The target was a kinase-like domain-containing protein from Cantharellus anzutake: MPYCRSQSPSSFSQHLAREMKVWGRLRHENIARLYGYIAKVKENVLTAGFVSPWCQNGTITTYLKSNPRADRFTLFRDVSCGLRYLHTHEPPIVHGDIKPDNVVIGDNERALITDFGLSKIMDGVKTGQTSTNFAISGSPRYMAPELMRDTDGKPLRTPKSDIWAYGCTSMQILVDKPPYAEKNNLQVFHCLLGGQSPYDWDLNVEYELVFSMCCHQEPSDRPTIGAVVEKLAFSRE

The starting design was a 70-residue minibinder: MRRYRVRRRVHVRYGGRLRSADADVDVEEDDDGDLDVDVDTDDLEPVEREFAAEDGDRRLRRRFYSIYVE

Here is the predicted structure of the unmutated complex.
Amino acid sequence: MPYCRSQSPSSFSQHLAREMKVWGRLRHENIARLYGYIAKVKENVLTAGFVSPWCQNGTITTYLKSNPRADRFTLFRDVSCGLRYLHTHEPPIVHGDIKPDNVVIGDNERALITDFGLSKIMDGVKTGQTSTNFAISGSPRYMAPELMRDTDGKPLRTPKSDIWAYGCTSMQILVDKPPYAEKNNLQVFHCLLGGQSPYDWDLNVEYELVFSMCCHQEPSDRPTIGAVVEKLAFSRE
Amino acid sequence: MRRYRVRRRVHVRYGGRLRSADADVDVEEDDDGDLDVDVDTDDLEPVEREFAAEDGDRRLRRRFYSIYVE
Repeated sequence: MPYCRSQSPSSFSQHLAREMKVWGRLRHENIARLYGYIAKVKENVLTAGFVSPWCQNGTITTYLKSNPRADRFTLFRDVSCGLRYLHTHEPPIVHGDIKPDNVVIGDNERALITDFGLSKIMDGVKTGQTSTNFAISGSPRYMAPELMRDTDGKPLRTPKSDIWAYGCTSMQILVDKPPYAEKNNLQVFHCLLGGQSPYDWDLNVEYELVFSMCCHQEPSDRPTIGAVVEKLAFSRE
Repeated sequence: MRRYRVRRRVHVRYGGRLRSADADVDVEEDDDGDLDVDVDTDDLEPVEREFAAEDGDRRLRRRFYSIYVE
């Protein structure tokens, strides 16, 4: 590790505090409020987390199970609008963990992205680097394939890896099936390494065409979130 | 600027587990009604015991929670 200065828990906590304060100022109808955060070290255990309002409707998965006739188009469009808000910052804010568990339904029955930045914060703790420098952790099911295959250096979460995860999440909202539906996590790793698509797309369906473009193997071939929002706005049934 | 401490129902998610408890919450409210909320995690027992074993191969153990306040 080239970093030569010792890290103290209090200075690292101040770094996290500054980043989370910026995040706490975000205001968008499809972004969950951040009330605050915790970050403390006690007896060699880092405890970190963020505080947000409780959403009684639960996650999008729970909500759709209880409301199978909900307007699914509105919900995955809501997620795209929230993600556009993040990606249009300068520099872009990468969520880093888009998945149905991190989409909650507010009292107005609209979708809210929550728990964003969490993976980046935990990855940064490991190295003591800036918030944009992180290592990969967690379940692979919604992770873009390039995050699994780069062995020459630490792969970085990017706006394009968010787009892959958005495509998977939105397809799951549409069809109630997770990416790689019948596979366990180990099998999903093998599918990602093998270049297998997360779904069998019906490219004659406009929404599925958009989501398939989000899940292109090559990150540079994936659309921007702005292009996704535009395509969804003109896709009416 | 208003500051106050209240007891609230909180819901804590770690991994796939959700637990609910009452905890003290410090609230700062600005003139626009925006809230800044801090939760005393020492009241959230025994979450550390359930999760520490899974992360025990590292020098600095890490726990991350999502905390939702009613």

The site centred on a target strand running from V45 to P53. The binder's fourth strand paired with it through backbone hydrogen bonds, while its third strand met target Y35. Around these lay the target's helical L118 and M122, the aromatic W54, and the charged K40 and D115.

All structures and binding effects here were model predictions, not experimental findings. Each candidate was made from, and compared with, the current lead, initially the starting design.

## Candidate 1: R63K and I67H

Both positions lay in the binder's fourth strand, where R63 packed against target V45 and I67 against target V51. What the pair did to predicted binding was weaken it, and no reliable pose emerged. Histidine may have suited the nonpolar V51 poorly, though the mutations were not separated.

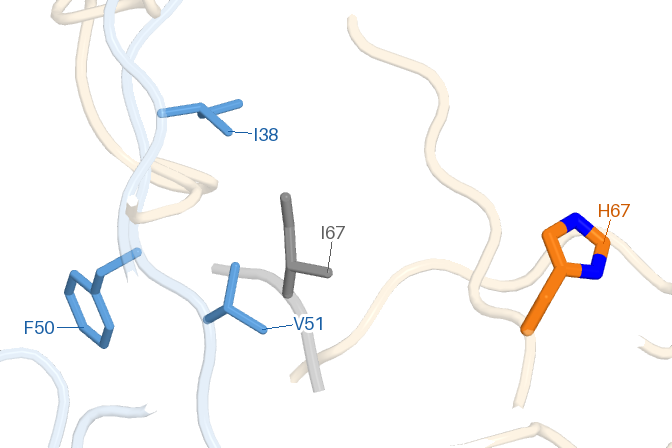
I67H near target I38, F50 and V51, overlaid on the earlier pose, with the old side chain gray, the new one orange and target residues blue. Each close-up shows one of several predicted models, with close polar atoms joined by dashes; some don't hold up in repeat predictions, and the text doesn't count them.

## Candidate 2: E70K

The binder's last residue, E70, rested against target W54. With E70K applied, binding was predicted to fall, and the binder could not be placed confidently. Reversing the charge may have upset the local electrostatics, but the original contact did not explain the loss.

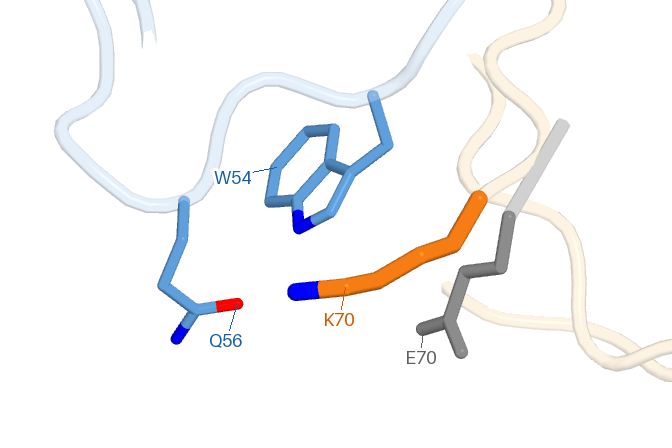
E70K with target W54 and Q56.

## Candidate 3: E48D and F64L

E48, in the binder's helix, had no steady contact, while F64, in the fourth strand, touched target A48, G49, F50, L118 and M122. Our model estimated that the pair left binding about the same, so the lead stood. D48 remained unengaged, and L64 met target F12, A48, L118 and M122. Leucine apparently filled this hydrophobic patch adequately.

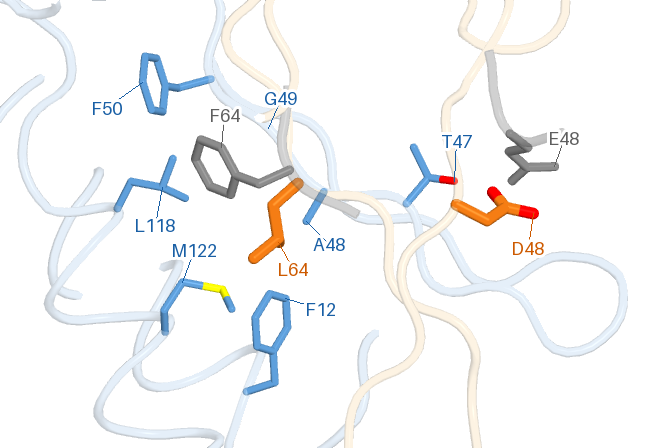
F64L and E48D, with target residues including F12, A48, L118 and M122.

## Candidate 4: R62H

R62, in the fourth strand, lay against target L46, M122 and V125. What R62H did to predicted binding was leave it essentially as it was, and the lead stayed. Histidine kept L46 and V125 but lost M122, and binder L60 lost L46. Arginine's charge seemed dispensable on this nonpolar surface.

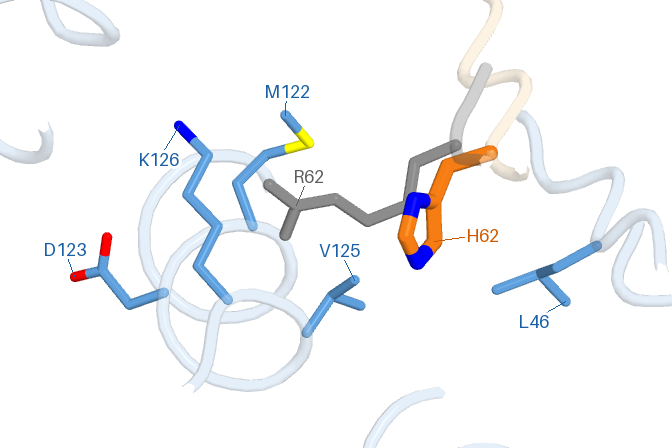
R62H with target residues including L46, M122 and V125.

## Candidate 5: S66L and I67E

In the fourth strand, S66 hydrogen-bonded to target D115, and I67 covered target V51. With both mutations applied, predicted binding was greatly reduced, leaving no trustworthy pose. Leucine's side chain cannot hydrogen-bond, and glutamate would put a charge against a nonpolar surface. Either could have been responsible.

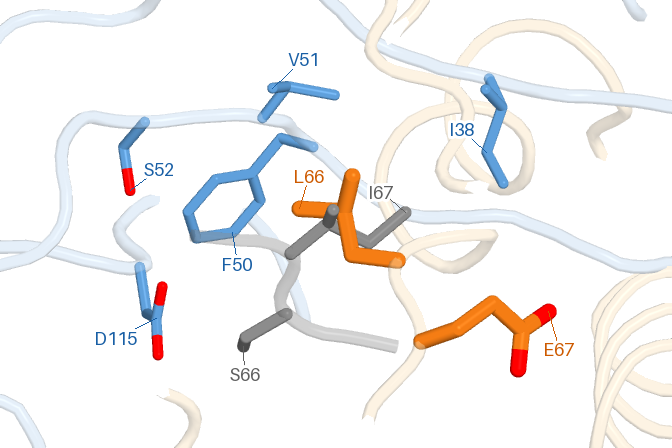
I67E and S66L on the earlier pose, near target residues including V51 and D115.

## Candidate 6: R63M and I67S

R63 and I67 bonded to the target strand through their backbones and touched its V45 and V51, respectively. Our model estimated that the pair sharply diminished binding, and it found no dependable pose. Serine probably offered too little hydrophobic surface, although R63M may have contributed.

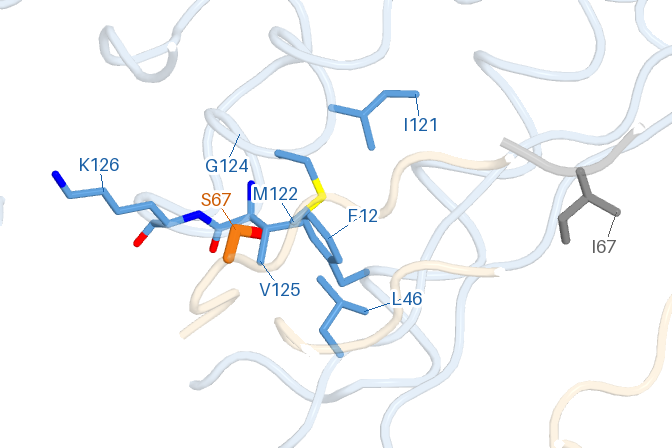
I67S, overlaid on the earlier pose, with target residues including F12, L46 and M122.

## Candidate 7: D36N

D36, in the third strand, only grazed target Y35 and G36. What D36N did to computed binding was leave it much the same, and it was not kept. N36 made a backbone hydrogen bond with Y35, while binder V39 lost target V51 and binder D42 lost its salt bridge to target K40. These changes may have offset each other.

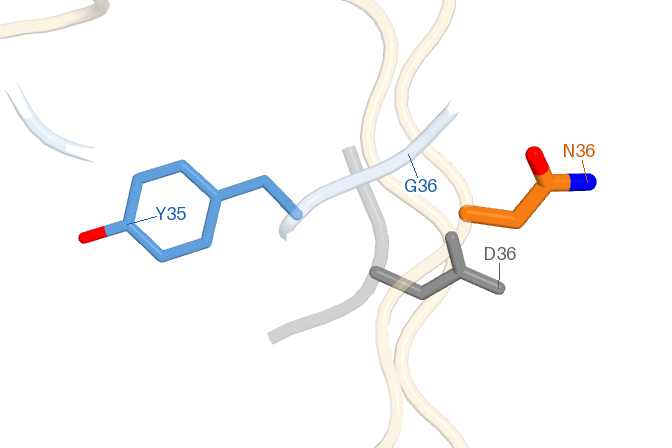
D36N with target Y35 and G36.

## Candidate 8: L18G and L35K

L18, in the second strand, packed against target W54, and L35, in the third, against target Y35. With the pair applied, binding was predicted to decline, and the pose became uncertain. Glycine removes a side chain and can destabilize a strand, while lysine adds charge beside an aromatic ring. Either might have hurt.

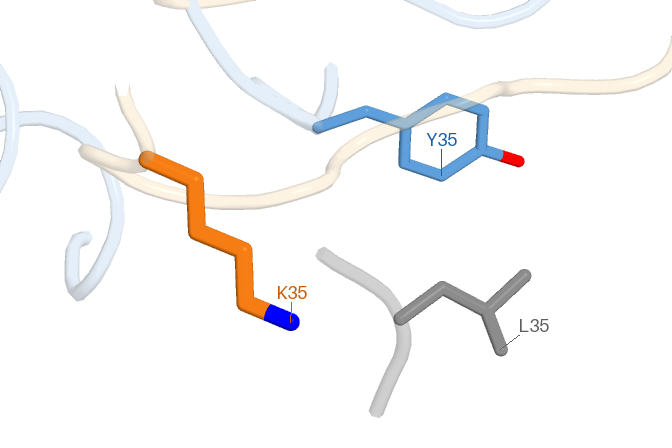
L35K beside target Y35, overlaid on the earlier pose.

## Candidate 9: R61V and R62W

Binder loop residue R61 touched target V45 and made backbone bonds to target N44 and L46, while R62 met target L46, M122 and V125. Our model estimated that the pair hardly changed binding, so the lead remained. V61 kept the backbone bonds, and W62 touched target F12, L46 and M122. Both positions appeared tolerant, although binder D42 and L60 lost target K40 and V45, respectively.

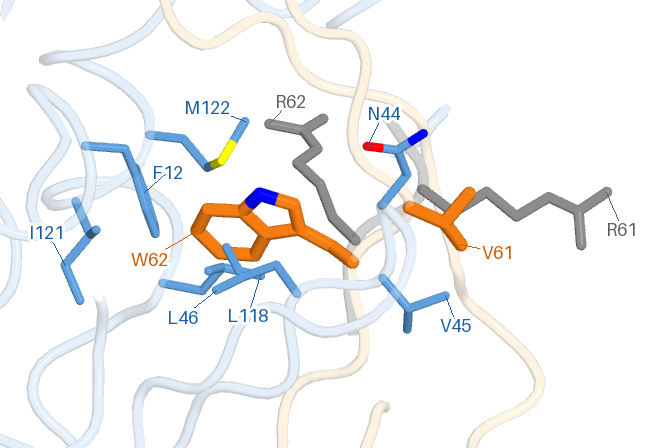
R62W and R61V with target residues including F12, V45, L46 and M122.

## Candidate 10: L18E

L18 leaned on target W54 from the second strand. What L18E did to predicted binding was strengthen it greatly, and this candidate became the current lead.

E18 still touched W54. Farther away, binder E45 and E48 formed salt bridges with target K42 and K40, respectively, and binder T41 packed against K40. The bridges from binder R13 to target D115 and binder D42 to K40 disappeared. A more favorable seating of the helix may have helped, but the local contact did not explain the gain.

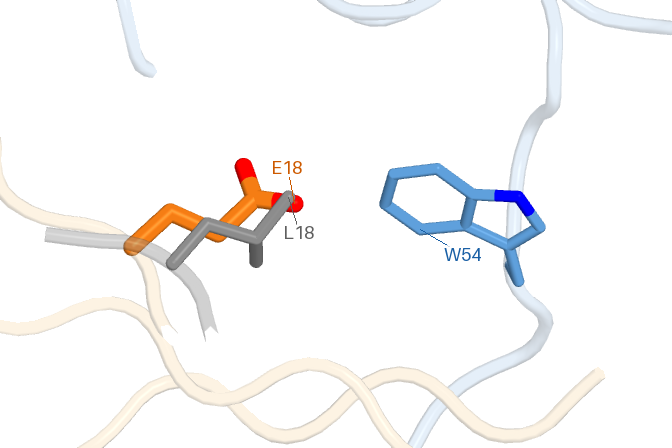
L18E beside target W54.

## Candidate 11: L60R and F64L

Binder loop residue L60 barely reached target V45, while F64 sat among target F12, A48, L118, I121 and M122. With both mutations applied, predicted binding was enhanced, and this became the current lead, carrying L18E with it.

R60 stayed peripheral, and L64 kept all those contacts except F12. Binder R13 regained its bridge to target D115, binder R63 gained target V45, and binder R62 lost target L46. Neither mutation could be credited alone, especially as F64L had belonged to a neutral pair earlier.

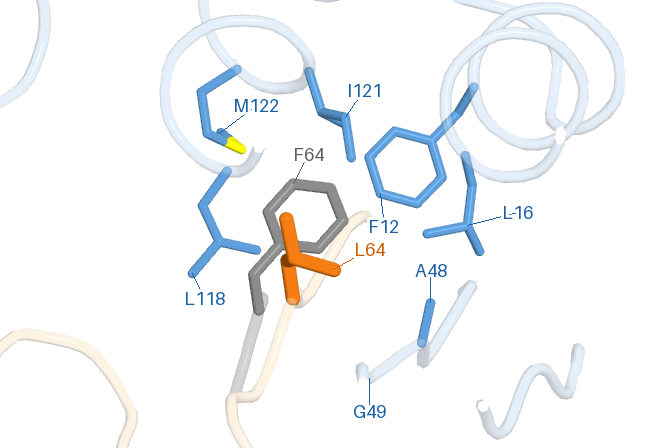
F64L with target residues including A48, L118, I121 and M122.

## Candidate 12: R13M and L35A

R13, in the first strand, hydrogen-bonded to the backbone of target D101 and formed a salt bridge with target D115. Binder L35 covered target Y35. Our model estimated that the pair severely diminished binding, with no reliable pose. Methionine could supply neither polar interaction and alanine offered less packing surface, so both were plausible causes.

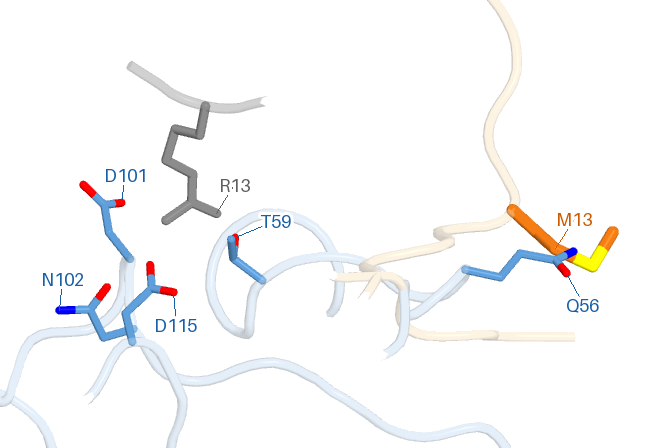
R13M on the earlier pose, near target residues including D101 and D115.

## Candidate 13: T41D

T41, in the binder's helix, packed against target I38 and K40. What T41D did to predicted binding was weaken it greatly. Aspartate scarcely touched either residue, and binder E45 lost a salt bridge to K40. Despite the nearby lysine, this spot seemed to need threonine's packing more than a negative charge.

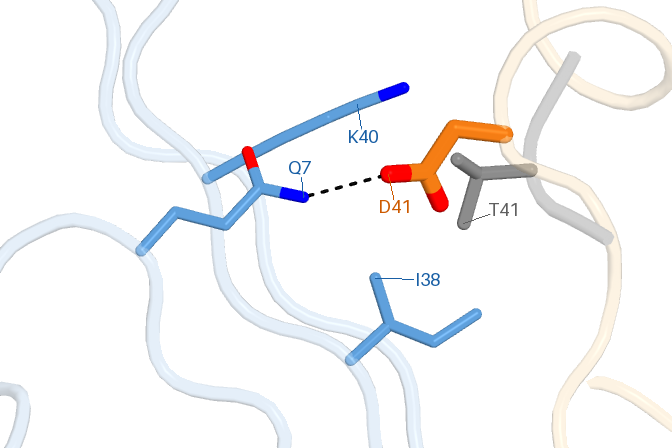
T41D with target Q7, I38 and K40.

## Candidate 14: R13E and V69T

R13 engaged target D101 and D115, while V69, in the fourth strand, made backbone bonds to target S52 and W54. With the pair applied, predicted binding dropped steeply, and no convincing pose remained. Glutamate would probably repel the target's aspartates, but a cost from the more polar threonine could not be excluded.

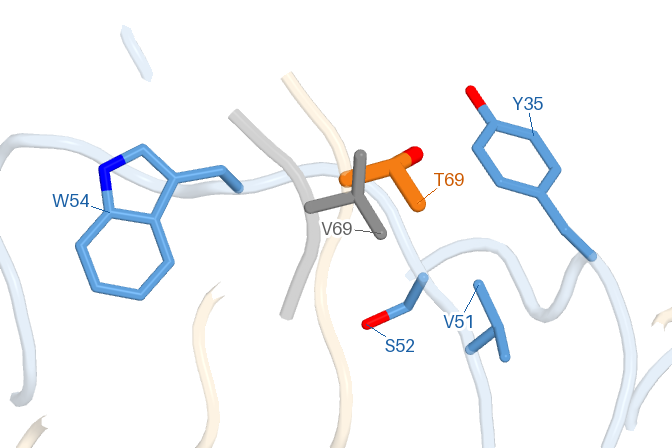
V69T with target Y35, V51, S52 and W54.

## Candidate 15: L64D and Y68L

In the fourth strand, L64 occupied the patch around target L118 and M122, while Y68 touched target W54 and hydrogen-bonded to target D115. Our model estimated that the pair diminished binding.

D64 kept L118 and M122 but lay near the like-charged target D97. L68 kept W54 without the hydrogen bond, and binder R13 lost its bridge to D115. A misplaced charge and lost polar contacts probably both mattered.

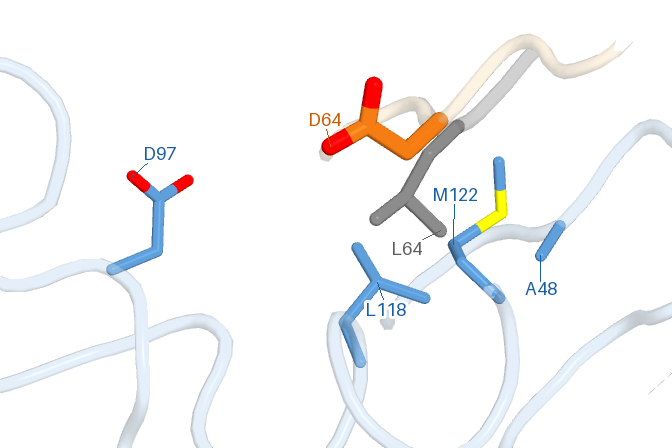
L64D with target A48, D97, L118 and M122, the old binder overlaid on the new pose.

## Candidate 16: L44A

L44, in the binder's helix, only brushed target I38. What L44A did to predicted binding was weaken it sharply, leaving the pose unresolved. So light a contact did not explain this, and leucine may instead have supported the binder's own fold.

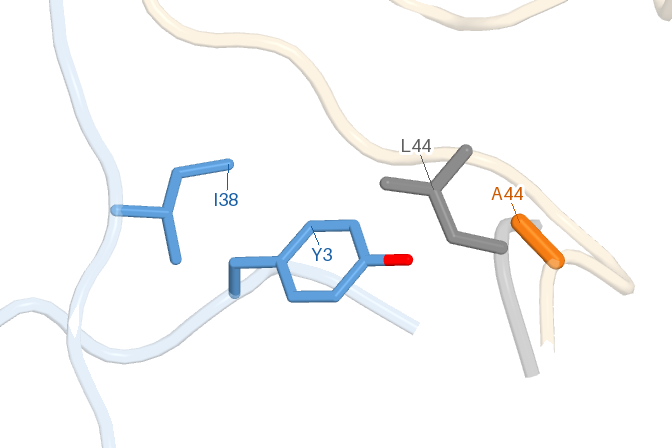
L44A with target Y3 and I38.

## Candidate 17: I67Q

I67 packed against target I38 and V51, and its backbone bonded to target F50 and S52. With I67Q applied, predicted binding was greatly reduced, and the model could not settle on a pose. This mutation isolated the position and agreed with the histidine, glutamate and serine candidates. Isoleucine's hydrophobic, strand-favoring side chain was probably needed here.

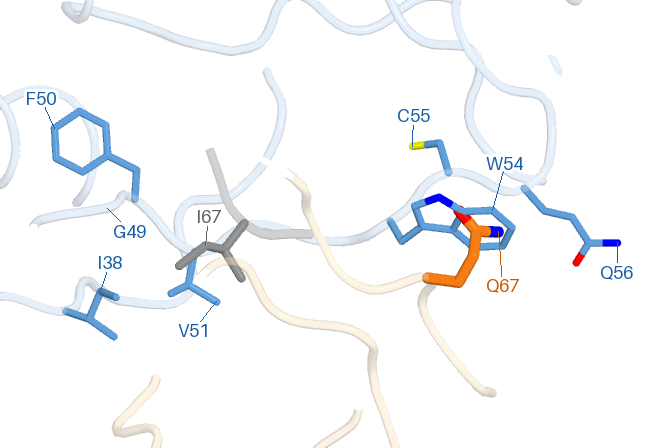
I67Q on the earlier pose, near target residues including I38, F50 and V51.

## Candidate 18: V69I

V69 made backbone bonds to target S52 and W54. Our model estimated that V69I diminished binding. Isoleucine kept both bonds and added packing against target V51, while binder Y68 gained target P53. The contacts did not explain the decline, though the extra bulk may have fitted poorly.

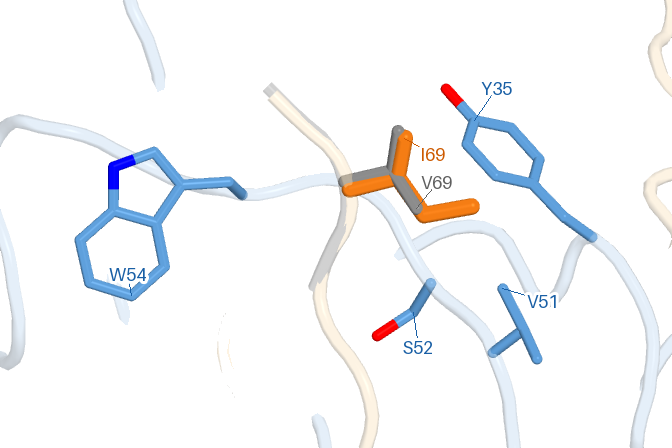
V69I with target Y35, V51, S52 and W54.

## What the predictions favored

The best design was candidate 11, carrying L18E, L60R and F64L. It had a confidently modelled interface and was predicted to bind far better than the start.

Its sequence was: MRRYRVRRRVHVRYGGRERSADADVDVEEDDDGDLDVDVDTDDLEPVEREFAAEDGDRRRRRRLYSIYVE

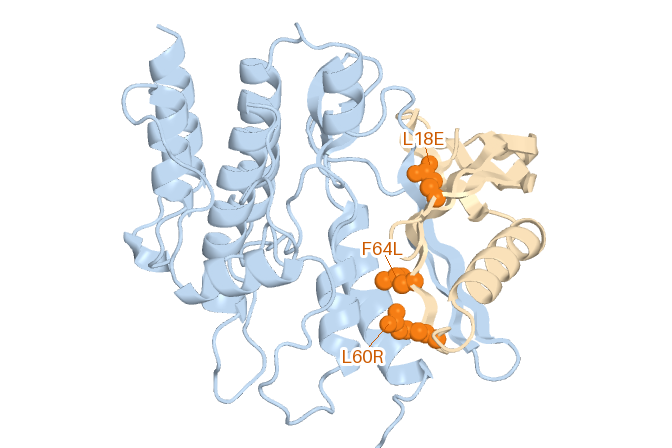
The final complex, with the target pale blue, the binder pale orange and side chains that differ from the start as orange spheres.

The predictions favored a binder strand paired with the target backbone from L46 to W54. Along it, they favored isoleucine at binder position 67 against target I38 and V51, leucine or phenylalanine at 64 against target L118 and M122, and valine at 69. Binder positions 36, 61 and 62 tolerated change.

Around that strand, they favored glutamate over leucine at binder position 18, and over lysine at 70. In the helix, they favored T41 and L44, with E45 and E48 facing target K40 and K42. Binder R13, S66 and Y68 supplied polar partners for target D115, and binder L35 covered target Y35, although these four were only tested in paired mutations.

The changes to avoid, according to the model, were polar side chains at binder position 67, aspartate at 41, alanine at 44, extra bulk at 69 and, less certainly, negative charge at 13 or 64, near the target's aspartates.